Side-chain swaps in a minibinder against a DUF3291 domain-containing protein

A tryptophan lay at one end of a mostly helical site, among phenylalanines, small residues and many arginines. The target was a DUF3291 domain-containing protein from unclassified Rhodobacterales, possibly a single domain of it, and the binder was an 80-residue miniprotein. All structures, and whether each swap helped or hindered binding, came from computation and were not checked by experiment.

Target sequence: MSDGVGHLNVARLRHGWDDPRSAGFVDAVGAINRLAERSAGFVWRLSDEAASEGRADTGEAFGDPRVIWSLSVWTCVDALRHFVTRTAHGAFLRRRSEWFAPMPGPTYVIWPTTLDARPSLAEAAARLDRLAAQGPSLAVFDFDHIPAKSTP

Starting binder sequence: SEFDEDDRFFRLFLKAIEAILDYIDENGDPEEAQEILEYAFEIVEEGGAEALERFIKLLKKKGFTIEEFFEELKEILEAQ

Backbone model:
């Protein structure tokens, strides 16, 4: 029985994570993730420490070491949407295009889950791949295709 | 120049996030903190560097009642 949602967001850096040209974005991502942890409806996110301890190999999960990610669990789609919309628009950082290369297909995915779920990066990446290959469904979706409640 | 202003705004944005996090840690009221986050995002979306500077200073100021704090915050937004 699902009582929350999982969310994976990805982006591909134009330059490496350690490149000085990425530093502005790198600093902003950390700050935004810490804000997520304090936001209403937040449950959990995959930390860099947990990822390095063997929960996921980022290069293997996406086949591209320049792909960065945010993986989290939220109490509901509305709480997630509120945070993402505010930070996406609130991060009207005129310099975003300096940091990111285009990616084929969708850059985020949402799925129903339990509040105690702790998905791996590989599991989340597979959900993004499913969304890209098959489009939205009850199992994986985006904000434009949130499943209707109580409809068989 | 425009490049200097964009860089200044970005650095102020990061400073504002740190100030919000510090405020939340010091005050400990989750509902109040969430309300402050909503105003912070509004200032980021609608305000410029000057509004962010005033917001950061407000977050660090002590001795305000919650009513005085939100009145100052509202003035920052209205000065846009």
């Amino acid at each position: 029985m699902s009582d929350g949602v999982g969310h994976l967001n990805v982006a591909r850096l134009r330059h490496g994570w350690d490149d000085p040209r990425s530093a502005g974005f790198v600093d902003a991502v950390g700050a935004i993730n810490r804000l997520a942890e304090r936001s209403a409806g937040f449950v959990w996110r995959l930390s860099d420490e947990a990822a390095s301890e063997g929960r996921a190999d980022t290069g293997e999960a996406f086949g591209d070491p320049r792909v960065i990610w945010s993986l989290s669990v939220w109490t509901c789609v509305d709480a997630l949407r509120h945070f993402v919309t505010r930070t996406a628009h609130g991060a009207f950082l005129r310099r975003r295009s300096e940091w990111f290369a285009p990616m084929p297909g969708p850059t985020y995915v949402i799925w129903p889950t339990t509040l105690d779920a702790r998905p791996s990066l590989a599991e989340a990446a597979a959900r993004l791949d499913r969304l890209a290959a098959q489009g939205p469904s009850l199992a994986v979706f985006d904000f434009d295709h949130i499943p209707a409640k109580s409809t068989p | 120049s425009e490049f200097d202003e964009d860089d200044r705004f970005f650095r102020l944005f990061l400073k504002a996030i740190e100030a919000i996090l510090d405020y939340i840690d010091e005050n400990g009221d989750p509902e109040e903190a969430q309300e402050i986050l909503e105003y912070a995002f509004e200032i980021v979306e609608e305000g410029g560097a000057e509004a962010l500077e005033r917001f950061i200073k407000l977050l660090k100021k002590k001795g305000f009642t919650i009513e005085e704090f939100f009145e100052e915050l509202k003035e920052i937004l209205e000065a846009q």

The binder faced the site with its first two helices. Each candidate was made from, and compared with, the best design so far, called the baseline. Swaps always refer to binder residues.

1. Asp7→Ile in helix 1 and Glu45→Met in helix 2 were together predicted to be damaging. The original acids had formed salt bridges with target Arg95 and Arg86, respectively, which neither hydrophobic replacement could reproduce. The candidate could not be placed reliably on the target, so its new contacts were unknown, and neither swap was kept.

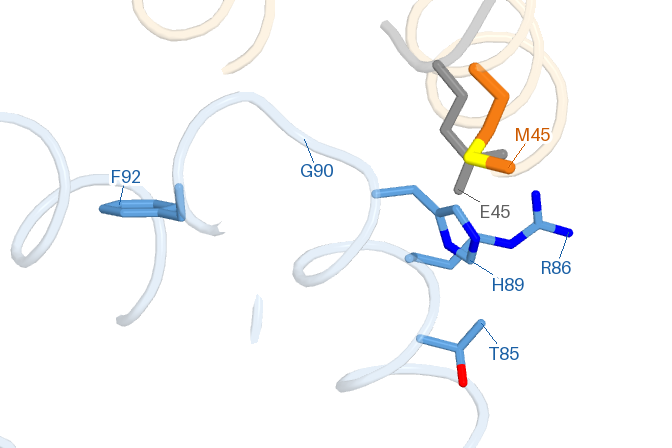
Glu45→Met near target Arg86, His89 and Gly90, with the old side chain in gray, the new one in orange and target residues in blue. The close-ups each come from a single predicted structure, whose polar contacts are dashed; the text counts only contacts that most of the models share.

2. Glu18→Asn, in helix 1, was predicted to be advantageous. The glutamate had no stable partner, and the shorter, neutral asparagine only grazed target Ala31 and Arg34. Nearby, binder Asp22 and Asp25 gained salt bridges with that arginine, although binder Ile17 lost contact with target Ala31. The benefit may have come from these neighbouring acids engaging the arginine. This candidate became the baseline.

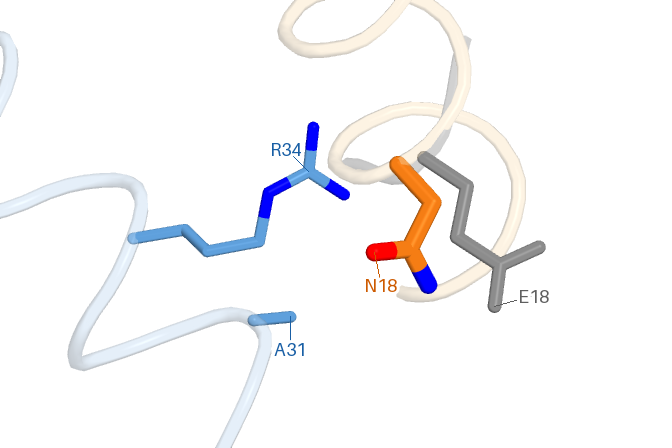
Glu18→Asn beside target Ala31 and Arg34.

3. For Phe10→Ile in helix 1, the predicted effect was damaging. The ring had spanned target Gly24, Ala28, Phe92, Arg95 and Trp99, whereas isoleucine reached only Phe92 and Trp99. Binder Leu21 also lost contact with target Leu35. In this setting the smaller side chain probably filled the largely hydrophobic patch less well, and phenylalanine stayed.

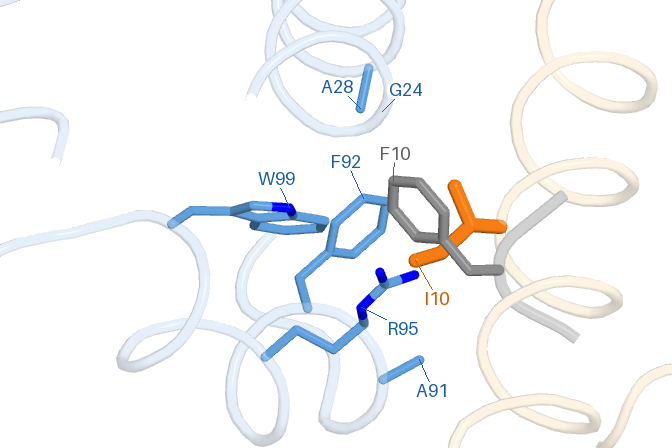
Phe10→Ile with target Gly24, Ala28, Phe92, Arg95 and Trp99.

4. Leu21→Phe, further along helix 1, was predicted to be severely damaging. Leucine had rested against target Leu35 and the side chains of Arg34 and Arg38, whose aliphatic stems can offer a nonpolar surface. No credible binding arrangement emerged with phenylalanine, suggesting that a rigid ring was too bulky there. Leucine was retained.

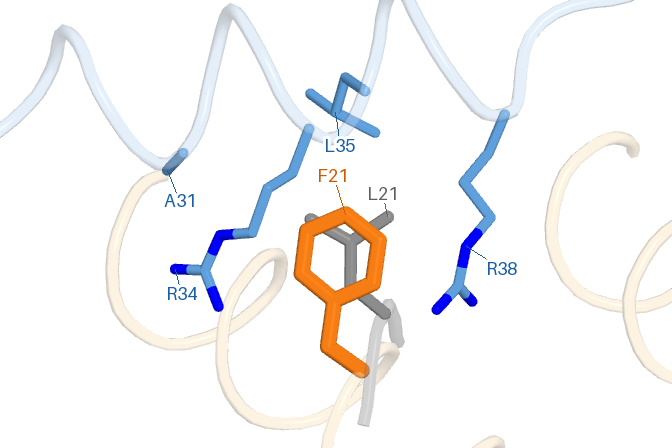
Leu21→Phe beside target Arg34, Leu35 and Arg38.

5. The helix 1 swap Phe9→Tyr was predicted to be tolerated, with no clear gain or loss. Phenylalanine had only brushed target Arg94, and tyrosine was similarly peripheral to Ala91 and Arg94, so its hydroxyl apparently added little. A salt bridge appeared between binder Arg11 and target Asp27, but the baseline was not replaced.

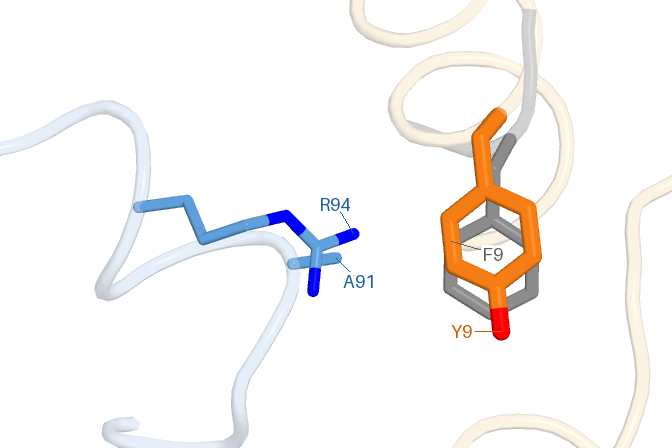
Phe9→Tyr near target Ala91 and Arg94.

6. Glu45→Met, this time alone, was predicted to be damaging. In the current baseline this helix 2 glutamate had no persistent contact with the target, and methionine made none either. The contacts therefore did not explain the result, and the swap was dropped.

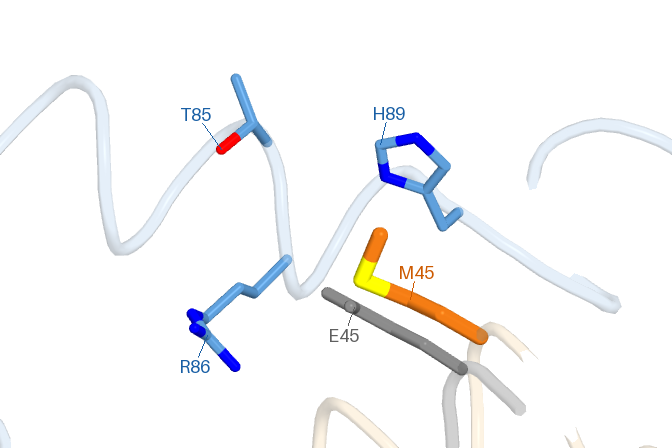
Glu45→Met near target Thr85, Arg86 and His89.

7. Leu14→Ala, in the middle of helix 1, was predicted to be advantageous. Leucine had leaned on target Ala28, whereas alanine lay against Asp27 in a shifted complex. Binder Phe3 now reached target Arg21 and Trp99, and binder Asp7 exchanged its salt bridge with target Arg95 for a hydrogen bond to the backbone of Gly24. Helix 2 lost hydrogen bonds to target Arg38 and His82. Removing bulk plausibly let helix 1 settle into a better position, and the candidate became the baseline.

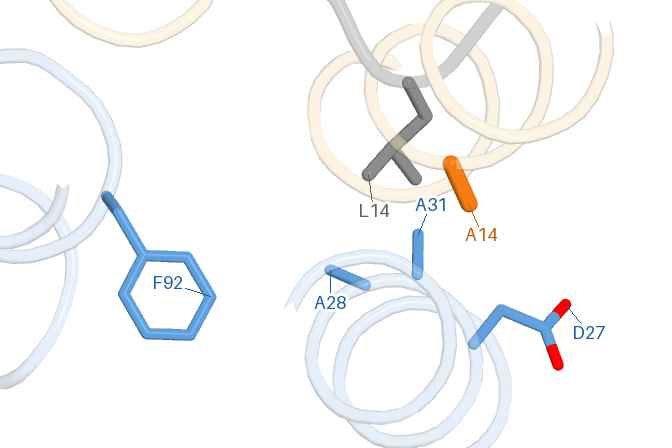
Leu14→Ala with target Asp27, Ala28, Ala31 and Phe92.

8. Glu2→Asn and Asp6→Gln, both early in helix 1, were predicted to be damaging as a pair. Asparagine removed a like-charge approach to target Glu98. Glutamine lay against target Arg95, Glu98 and Trp99 but lacked the aspartate's salt bridge with Arg95, and binder Glu38 lost its bridge with target Arg86. These losses may have outweighed the relief of repulsion, though the swaps could not be separated. Both were discarded.

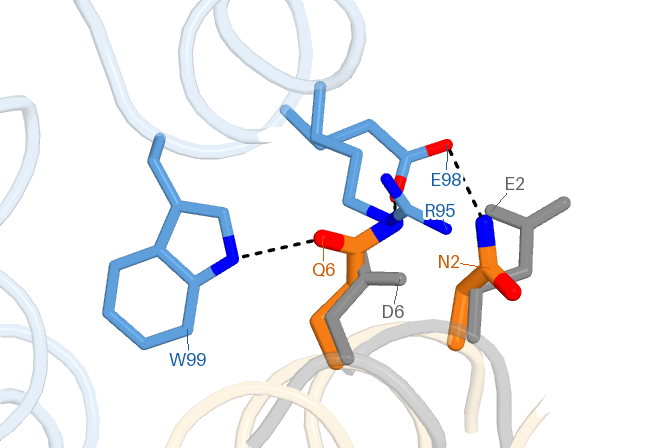
Asp6→Gln and Glu2→Asn near target Arg95, Glu98 and Trp99.

9. A damaging effect was predicted for Asp25→Asn, late in helix 1. Aspartate had formed salt bridges with target Arg34 and Arg38, while asparagine offered only a hydrogen bond to Arg38. The bridge from binder Asp22 to target Arg34 also disappeared. Because the two side chains are nearly the same size, the result pointed to a need for negative charge. Aspartate remained.

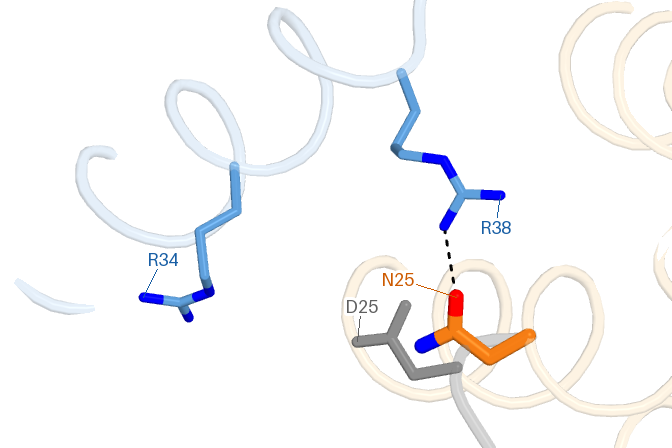
Asp25→Asn facing target Arg34 and Arg38.

10. Asp6→Lys was predicted to be damaging. Lysine stayed against target Trp99 and traded the salt bridge with Arg95 for one with Glu98. Meanwhile binder Leu37, Phe41 and Val44 lost contact with target Arg38, Phe83 and Thr87, respectively. A long, positive side chain beside target Arg95 may have disturbed the seating of the binder, and the swap was not kept.

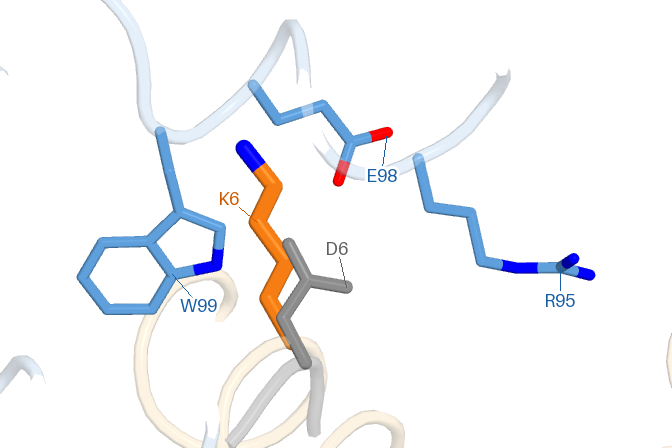
Asp6→Lys with target Arg95, Glu98 and Trp99.

11. The combination of Phe3→Ile and Ala14→Ile in helix 1 was predicted to be damaging. Ile3 lost the ring's hold on target Arg21 and Trp99, and Ile14 touched target Ala28, as leucine once had. The binder shifted, with Asp7 returning from the target's Gly24 backbone to Arg95. This resembled a reversal of candidate 7, although either swap could have been responsible. The baseline stood.

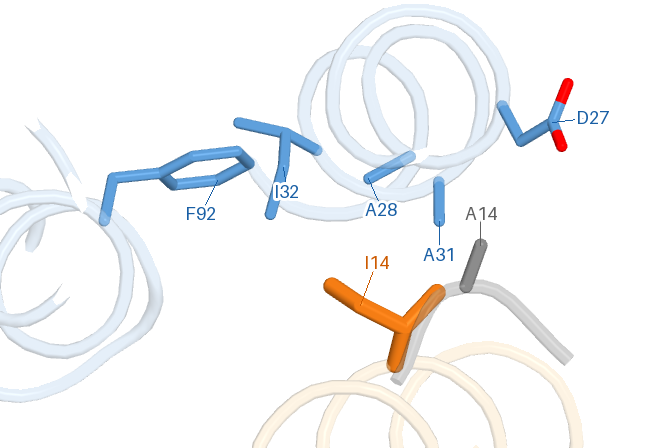
Ala14→Ile with target Asp27, Ala28, Ala31 and Ile32.

12. Phe3→Tyr and Ala14→Ser in helix 1, with Phe41→Glu in helix 2, were jointly predicted to be damaging. Tyrosine preserved the contacts with target Arg21 and Trp99, and serine added a hydrogen bond to the backbone of target Asp27. Glu41 formed a salt bridge with target Arg86 but gave up the ring's contacts with Leu35 and Phe83, while binder Glu38 lost its own bridge to that arginine. Lost hydrophobic packing was a plausible cause, but it was not isolated. None of these swaps was retained.

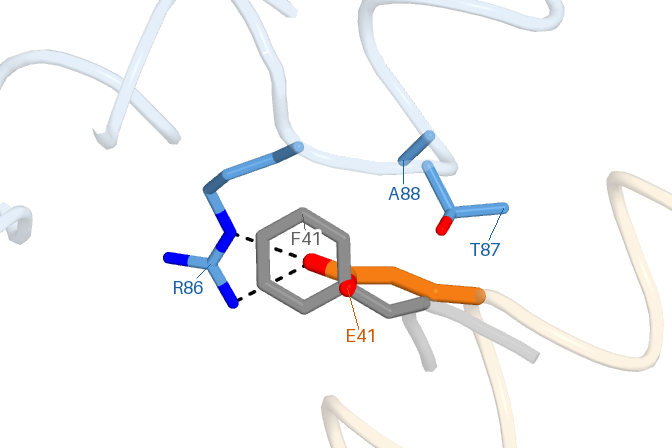
Phe41→Glu near target Arg86, Thr87 and Ala88, with the old binder laid onto the new pose.

13. Together, Phe13→Leu and Leu21→Tyr in helix 1 were predicted to be severely damaging. Phe13 had contacted target Ile32, and Leu21 had contacted target Arg34 and Leu35; after the swaps, no dependable complex was obtained. The result echoed the earlier ring at position 21, although the swap at position 13 may have contributed. Both were set aside.

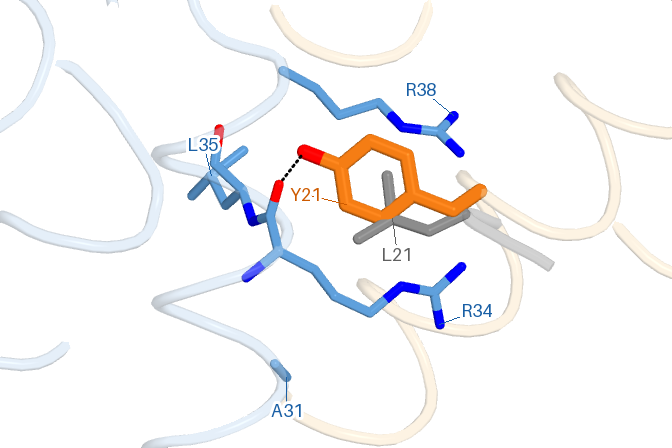
Leu21→Tyr beside target Arg34, Leu35 and Arg38.

14. Phe13→His was predicted to be damaging. The smaller, more polar ring touched target Phe92 instead of Ile32, and binder Leu37 and Phe41 lost contact with target Arg38 and Phe83. Histidine was probably a poorer match for this nonpolar surface, and phenylalanine was kept.

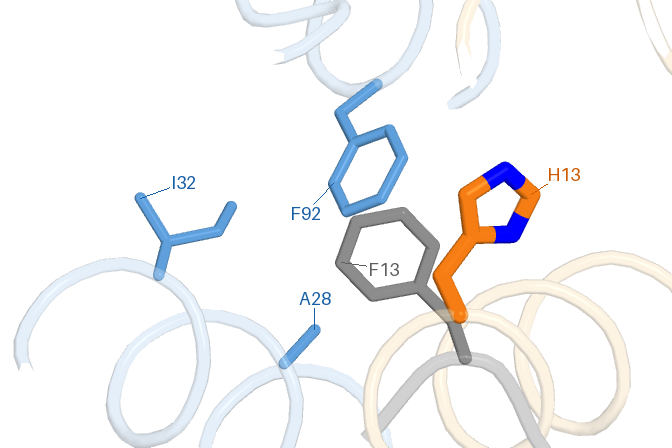
Phe13→His with target Ala28, Ile32 and Phe92.

15. Asp6→Ala and Phe10→Ile in helix 1, with Ala40→Leu in helix 2, were predicted to be advantageous in combination. Ala6 gave up the salt bridge with target Arg95 and lay against Glu98 and Trp99. Ile10 kept the ring's contacts with target Gly24, Phe25, Ala28 and Trp99, exchanging Phe92 and Arg95 for Ala91. Leu40 had no lasting target contact, where alanine had skimmed target Leu35. The binder shifted, bringing its Ile17 against that leucine.

Phe10→Ile alone had been predicted to be damaging on an earlier baseline, so its effect may have depended on its neighbours, including the now smaller residues 6 and 14. No single swap could be credited, and all were carried into the new baseline.

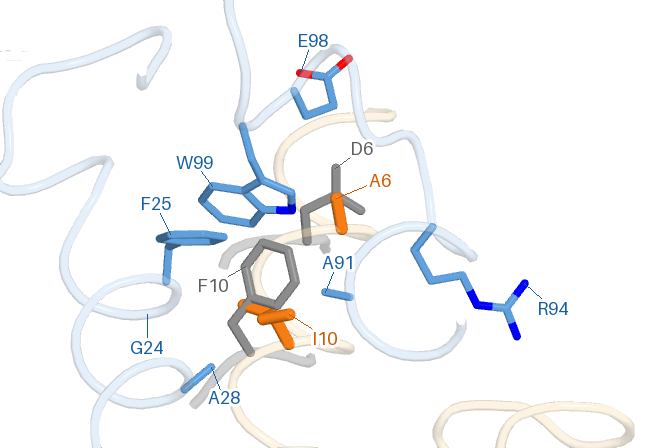
Phe10→Ile and Asp6→Ala with target Gly24, Phe25, Ala28, Glu98 and Trp99.

16. The helix 2 pair Gln34→Glu and Glu45→Ala was predicted to be advantageous. Binder Gln34 had lacked a regular partner, whereas Glu34 made a hydrogen bond to target His82 and a salt bridge with Arg86. Position 45 stayed marginal, moving from the edge of target His89 to that of Gly90 and Arg94. Binder Asp22 and Asp25 also regained salt bridges with target Arg34. Better charge pairing was a likely explanation, though the swaps were not separated. Both entered the baseline.

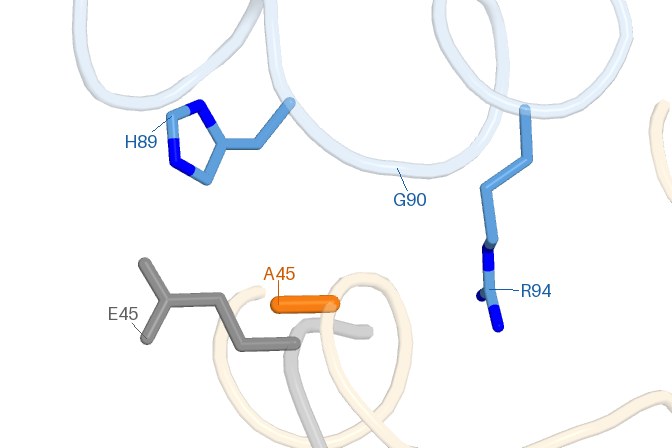
Glu45→Ala near target His89, Gly90 and Arg94.

17. For Ile17→Phe in helix 1, the prediction was severely damaging. Isoleucine had fitted against target Ala31 and Ile32, and with phenylalanine the binder found no convincing position. The ring probably demanded more room than the closely apposed helices allowed, and isoleucine was retained.

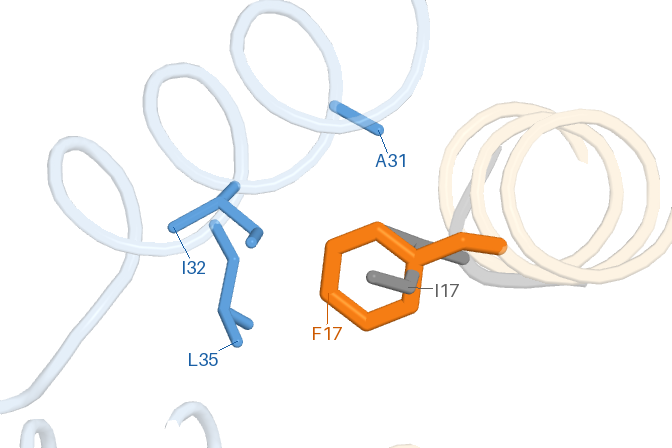
Ile17→Phe with target Ala31, Ile32 and Leu35.

Candidate 16 was the best design overall and was predicted to bind far better than the start, with a confidently modelled interface. It carried Asp6→Ala, Phe10→Ile, Leu14→Ala, Glu18→Asn, Gln34→Glu, Ala40→Leu and Glu45→Ala.

Final binder sequence: SEFDEADRFIRLFAKAINAILDYIDENGDPEEAEEILEYLFEIVAEGGAEALERFIKLLKKKGFTIEEFFEELKEILEAQ

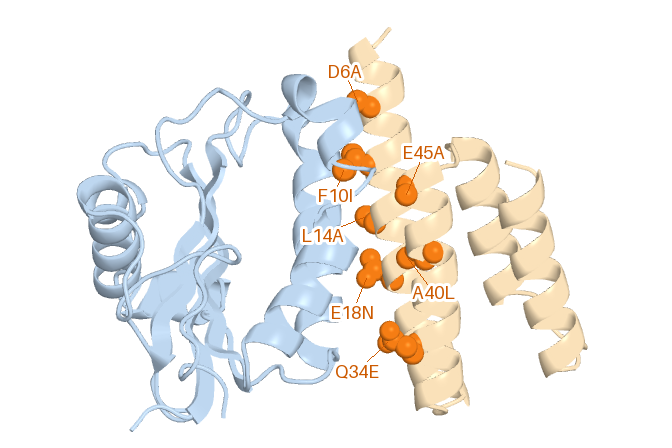
The whole final complex, with the target in pale blue, the binder in pale orange and side chains that differ from the start as orange spheres.

Against this target, the predictions favored a closely fitted hydrophobic face on helix 1. Binder Phe3, Ala6 and Ile10 gathered around target Trp99, though the last two were favored only in combination. Position 13 suited a nonpolar ring against target Ile32, and position 14 suited a small residue over target Asp27 and Ala28. Binder Ile17 and Leu21 supplied aliphatic side chains along the target helix from Ala31 to Arg38, while Leu37 and Phe41 of helix 2 covered target Leu35.

Around that face, the predictions favored acids opposite the target's arginines: binder Asp22 and Asp25 at target Arg34, Asp25 also at Arg38, and binder Glu34 at target Arg86. Neutral binder Asn18 ended up hydrogen-bonded to target Arg34. The predictions argued most strongly against aromatic rings at binder positions 17 and 21, and also against bulk at 14, lysine at 6, histidine at 13, methionine at 45 and loss of the negative charge at 25.